# Minibinder variants against a Sphingobacteriaceae shikimate kinase

Target shikimate kinase: MLTRHIFLIGFMGVGKTTNGKKLADLLNSNFIDLDDLFVTQEGISISEYFGTHGEENFRQKEKEILQNLHKIAPAVIATGGGAPCFFDNMEWMNQNGITIYLQIPPKALAKRLANSKKSKRPLIQHLNEDEILTFINDKMMYRHPFYAKAHHHVNVIDLDLQQLVLTLGL

Starting minibinder: MDVSELTREQLELRVRVYSKMLQRLAEDPDISEGDRAAVAEIGAAVEAARQRGDLQEQVAILARELPKKGLFLILFYDPYN

A model of the two together, with the target as the first chain:
């Protein structure tokens, strides 16, 4: 039984939700996707919230929803890719749970995104794999310093969730 | 990003990549009026840098402003991320 939240952190497309659900199943715990929780609590999509209320309001609400998780029973939490990078969120997660940075080699992520169903990401559908890789590398330079503060760092390509549970002492 | 360490080829690639993204946002009928205004502002700043022949400034504007305006979230939202 979990005594602390487990926060999954990492770039988009790294598999936070997929691996988070599997990890929660192994631990017999709840799974929460922070973006889904946002949508449930606000009653509108994140895209609509951005358009109506703007980025500053979105980031403030995201912080509130994240940091109110101390009021909820311990769970595995998949965070939005930007959440660790704003306010004191990364420090807060480190103090209020176990943080795990899910890493993927940039080339592997670019290949994954280039081969994915681009209808759900229409704004990159005209980028080739090398152009997607360039974008990933540039964004990771900004985001990696935040993600790297996580307690644990794992590579999703060869991730063994049962071994991860043992490493966490669970 | 330190644009001063990039080669001309690397700068040109980034201008192309980010300008493609910005153009797609500008053409998206569903983005908010505020986001459309932000995209137009970024585009104007990049065009002014282009007219000055300042390739490094074009990349610096694009790399700084897209994340700052939250436009990255709009480009790449994935609820199963």
């Amino acid at each position: 039984m979990l005594t602390r939240h487990i926060f999954l952190i990492g770039f988009m497309g790294v598999g936070k939700t997929t691996n988070g659900k599997k990890l929660a199943d192994l631990l017999n715990s709840n799974f929460i996707d922070l973006d889904d929780l946002f949508v449930t609590q606000e009653g509108i999509s994140i895209s609509e919230y951005f358009g109506t209320h703007g980025e500053e309001n979105f980031r403030q609400k995201e912080k509130e929803i994240l940091q109110n998780l101390h009021k909820i029973a311990p769970a595995v939490i998949a965070t939005g890719g930007g959440a660790p990078c704003f306010f004191d969120n990364m420090e807060w997660m480190n103090q209020n749970g176990i943080t795990i940075y899910l890493q993927i080699p940039p080339k592997a992520l670019a290949k994954r995104l280039a081969n994915s169903k681009k209808s759900k990401r229409p704004l990159i559908q005209h980028l080739n794999e090398d152009e997607i890789l360039t974008f990933i590398n540039d964004k990771m330079m900004y985001r990696h310093p935040f993600y790297a503060k996580a307690h644990h760092h794992v590579n999703v390509i060869d991730l063994d969730l049962q071994q991860l549970v043992l490493t966490l002492g669970l | 990003m330190d644009v001063s360490e990039l080669t001309r080829e690397q700068l040109e690639l980034r201008v192309r990549v980010y300008s493609k993204m910005l153009q797609r946002l500008a053409e998206d009928p569903d983005i908010s009026e505020g986001d459309r205004a932000a995209v137009a502002e970024i585009g104007a700043a990049v065009e002014a840098a282009r007219q000055r022949g300042d390739l490094q400034e074009q990349v610096a504007i694009l790399a700084r402003e897209l994340p700052k305006k939250g436009l990255f979230l709009i480009l790449f939202y994935d609820p199963y991320n």

All structures and outcomes below were computed by a structure prediction model, and none was tested experimentally.

## Polar contacts of binder helix 1

The substitution R24G gave higher predicted affinity than the starting binder. R24 had rested against target L123 and H126 and hydrogen-bonded to the latter, whereas glycine only grazed target P122 and H126. The binder repositioned, giving up some contacts while its K20 and Q23 reached target H126 and its M21 reached target L123. Removing the long side chain may have let the helix settle against this target loop. The variant became the working design.

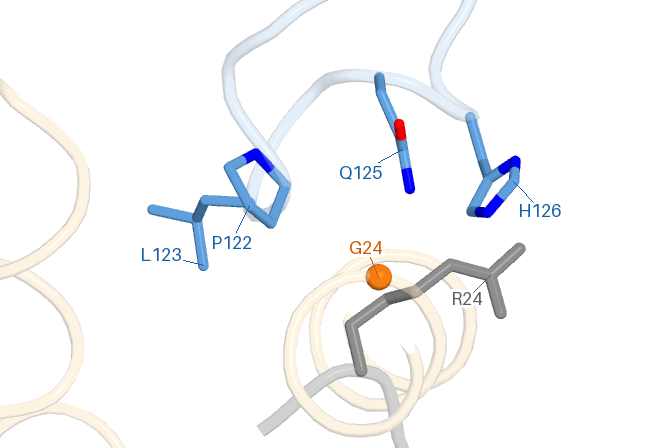
R24G beside target P122, L123, Q125 and H126, with the old side chain in gray, the new residue in orange and target residues in blue. Each close-up shows one of several predicted models, with close polar atoms joined by dashes; some don't hold up in repeat predictions, and the text doesn't count them.

Y18N came out far behind in the prediction and was dropped. The tyrosine had hydrogen-bonded to target D138, but asparagine made no lasting contact, and the binder moved. The shorter side chain probably could not reach the carboxylate.

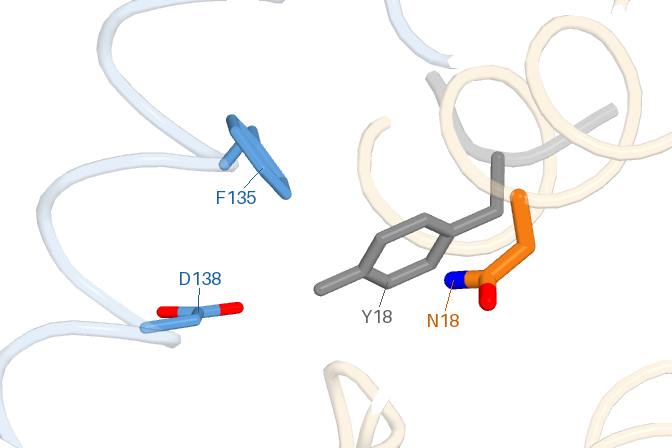
Y18N with target F135 and D138.

G24K and N81M together made a far poorer predicted binder, and neither was kept. Lysine lay against target L123, and the terminal methionine against target M12. In the altered pose, binder Q23 and E27 lost target H126, and binder M21 lost target L127. A long side chain at position 24 may again have obstructed the helix, although the two effects could not be separated.

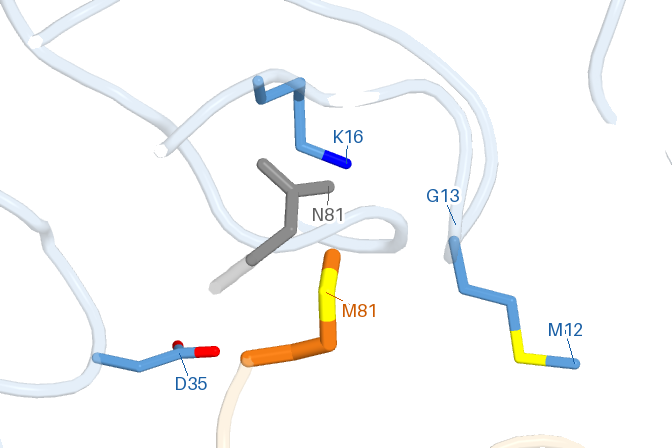
N81M near target M12, G13, K16 and D35, with the old binder overlaid on the new pose.

With E27H, predicted affinity was lower, so glutamate stayed. Its hydrogen bond to target H126 disappeared, histidine found no consistent partner, and binder K20 and Q23 also left H126. Contacts gained elsewhere evidently did not compensate, suggesting that E27 helped secure this end of the helix.

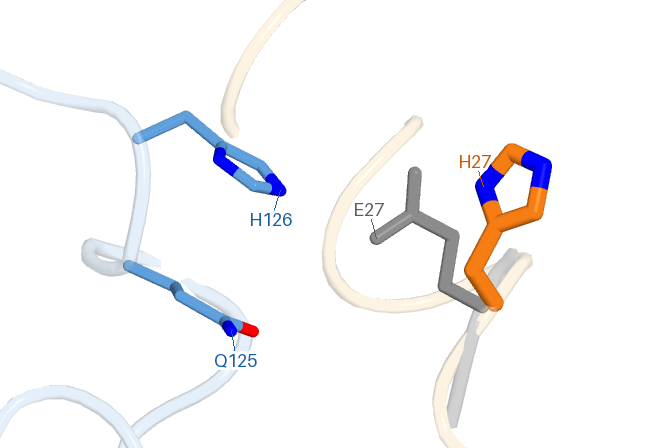
E27H with target Q125 and H126.

R16K left the prediction essentially unchanged and was not adopted. Both residues formed a salt bridge with target E131, so positive charge seemed to matter more than the group carrying it.

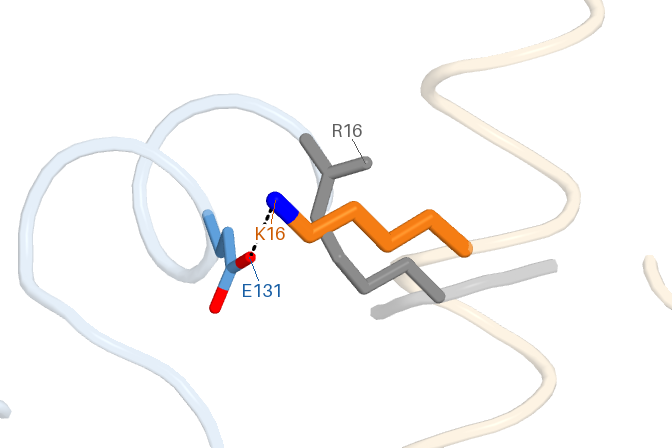
R16K with target E131.

## Binder helix 4

The F76E variant was superior by the score. Phenylalanine had no persistent target contact in the working design, whereas glutamate formed salt bridges with target R59 and R143 and a hydrogen bond to the backbone of target G82. A carboxylate plausibly suited this basic site better than a nonpolar ring. F76E was carried forward.

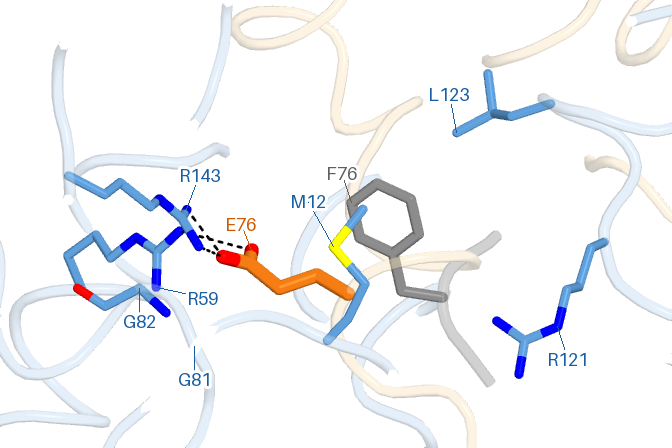
F76E among target residues including M12, R59, G82 and R143.

The pair F72W and L73W came out behind in the prediction and was discarded. F72 had contacted target L123 and F135, and L73 had nestled against target I46, F50 and F58. Neither tryptophan held a stable contact. One or both rings may have been too bulky for these hydrophobic patches.

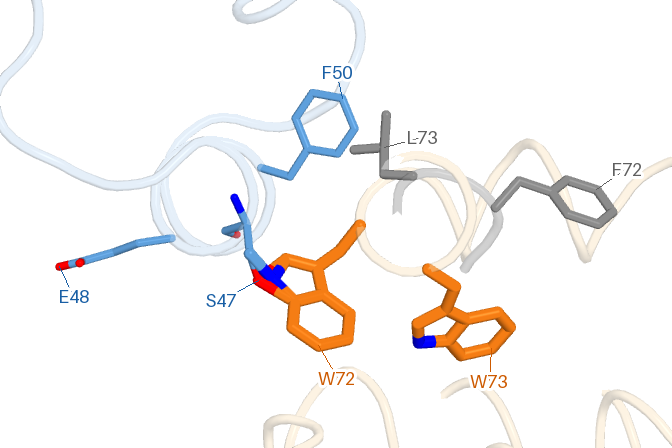
F72W and L73W with target S47, E48 and F50, the old binder superimposed on the new pose.

## Nonpolar contacts of binder helix 1

V17E gave much lower predicted affinity, and valine was retained. It had sat against target L127, E131 and T134, but with glutamate the binder could not be placed reliably. A likely cause was the introduction of negative charge into a close-fitting site beside the target's acidic E131.

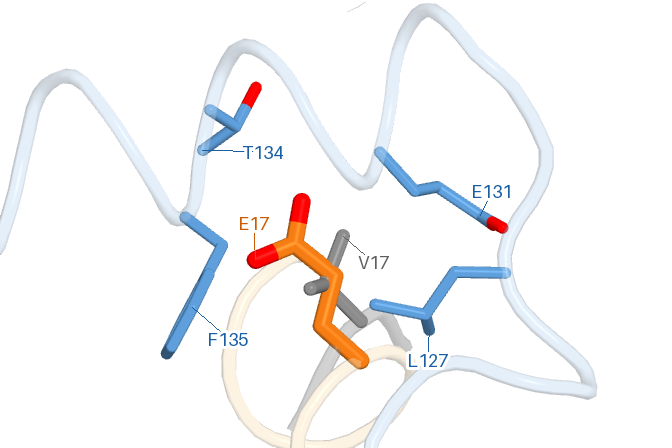
V17E with target L127, E131, T134 and F135.

L25M finished level with the working design in the prediction and was not taken up. Leucine had touched target P122 and L123, while methionine kept only L123. Either hydrophobic side chain appeared adequate.

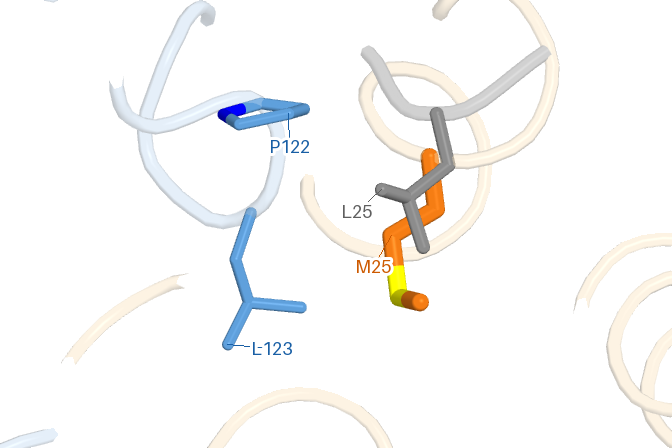
L25M with target P122 and L123.

## The binder's loops

D78P produced a better predicted binder. Aspartate had formed a salt bridge with target R121, while proline merely brushed target S47 and K120. Some other contacts also lapsed, but binder L73, I74 and E76 gained contacts with target E55, F50 and M12, respectively. Proline restricts the backbone and may have shaped the loop so that helix 4 seated better. It joined the working design.

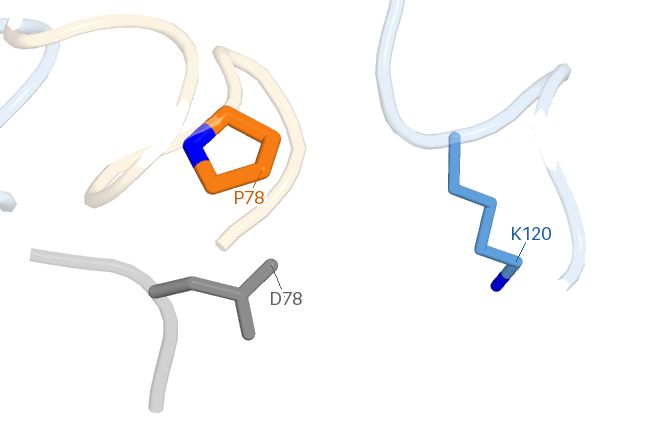
D78P near target K120, with the old binder overlaid on the new pose.

Predicted affinity was about the same with D28S, which was set aside. Both residues leaned against target P122, a contact that apparently needed no charge.

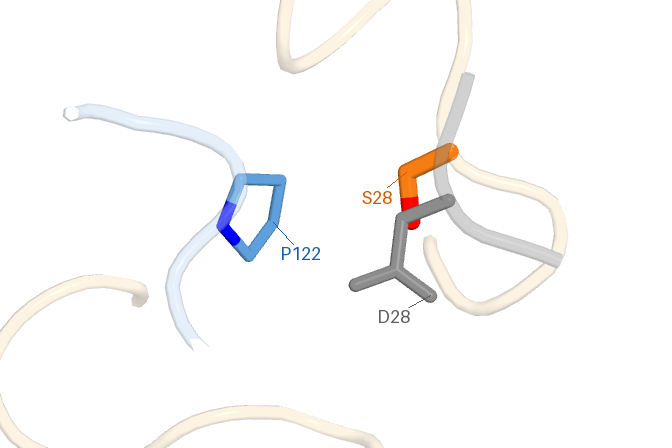
D28S with target P122.

Y77V was inferior by the score and was not kept. Tyrosine had hydrogen-bonded to target D35 and lain against target I46, F50 and F58. Valine only skimmed target M12, and the helix 4 contacts gained with D78P vanished. It probably lacked both the reach to cover the hydrophobic patch and a means of engaging the aspartate.

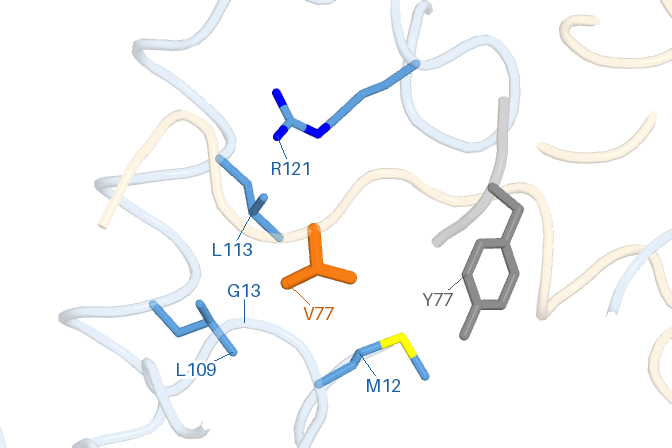
Y77V with target M12, G13, L109, L113 and R121, the old binder superimposed on the new pose.

## Binder helices 3 and 4 and the adjoining loop

Combining A63L with F72L put the variant ahead in the prediction. Position 63, in helix 3, had no sustained target contact before or after. L72 kept the phenylalanine's contact with target F135 but lost target K139, and binder Y18 gained contact with F135. The benefit could have arisen at the interface or within the binder's fold, and neither substitution was tested alone. Both were carried forward.

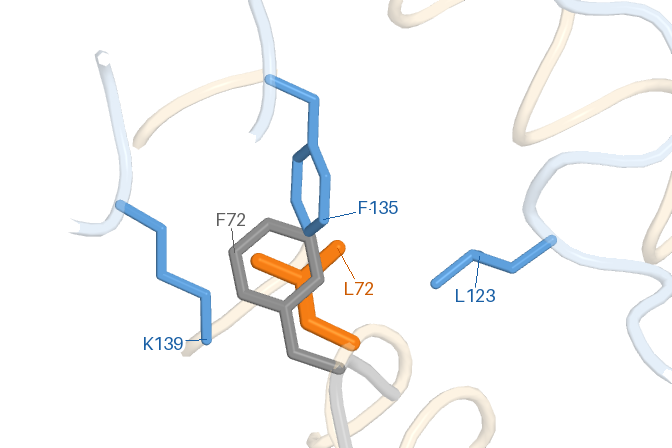
F72L with target L123, F135 and K139.

L73A made no appreciable difference to predicted affinity, and leucine remained. Alanine still touched target F50 but lost target F58, suggesting that a large side chain was dispensable here.

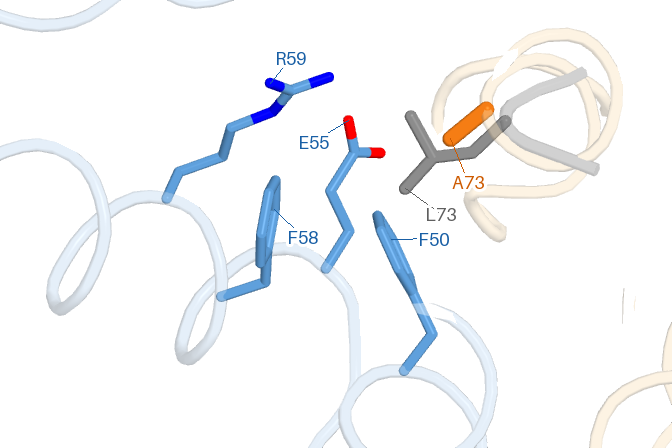
L73A with target F50, E55, F58 and R59.

Y77W yielded a poorer predicted binder and was rejected. The binder shifted, and tryptophan made only glancing contact with target D35, losing the hydrogen bond and the contacts with target I46 and F58. Together with Y77V, this suggested that the site suited tyrosine's particular size and hydroxyl group.

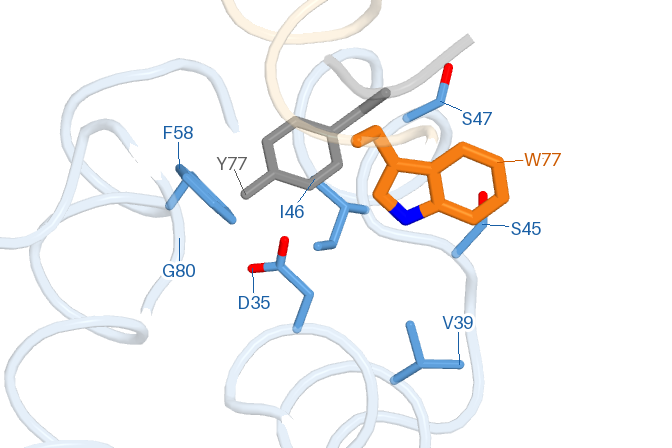
Y77W among target residues including D35, I46, S47 and F58.

E76N came out behind in the prediction, so glutamate was kept. Asparagine preserved the contact with target M12 but lost the salt bridge to target R143, and binder Y77 lost its hydrogen bond to target D35. Since phenylalanine had also trailed glutamate, negative charge was the likely advantage.

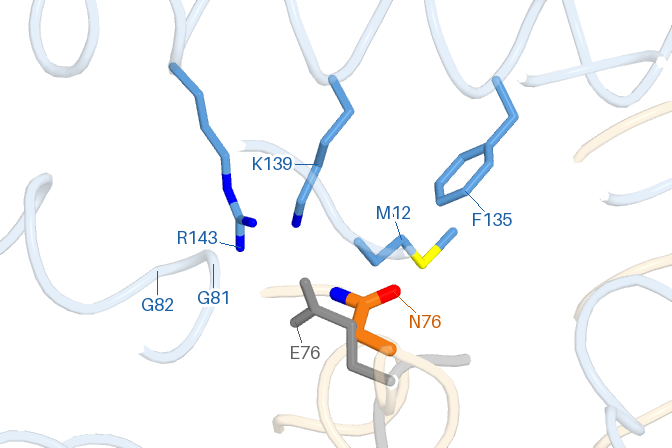
E76N among target residues including M12, G82 and R143.

## The complete interface

The best design carried R24G, A63L, F72L, F76E and D78P. Its predicted affinity was far higher than that of the start, and its interface was modelled with confidence.

Final sequence: MDVSELTREQLELRVRVYSKMLQGLAEDPDISEGDRAAVAEIGAAVEAARQRGDLQEQVAILLRELPKKGLLLILEYPPYN

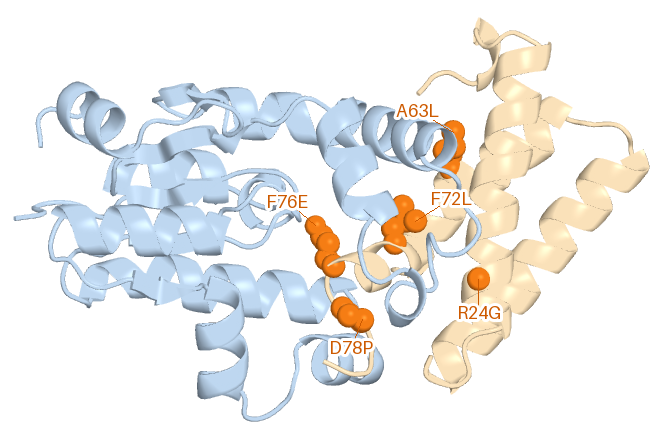
The final complex, with the target in pale blue, the binder in pale orange and side chains that differ from the start as orange spheres.

## What the predictions favored

On binder helix 1, the predictions favored nonpolar V17, M21 and L25 against the target surface that includes L123, L127 and F135. Around them lay polar pairs: arginine or lysine at binder position 16 with target E131, binder Y18 with target D138, and binder E27 with target H126. Glycine was preferred at position 24.

On helix 4 and the following loop, they favored glutamate at 76 facing target R143, tyrosine at 77 spanning target D35, I46 and F58, and proline at 78. Leucine at 72, against target F135, was supported only in combination with A63L, while position 73 accepted leucine or alanine.

The changes to avoid, by these predictions, were negative charge at binder position 17, a short side chain at 18, histidine at 27, a neutral residue at 76, and valine or tryptophan at 77. Long basic side chains at 24 and paired tryptophans at 72 and 73 also appeared unfavorable.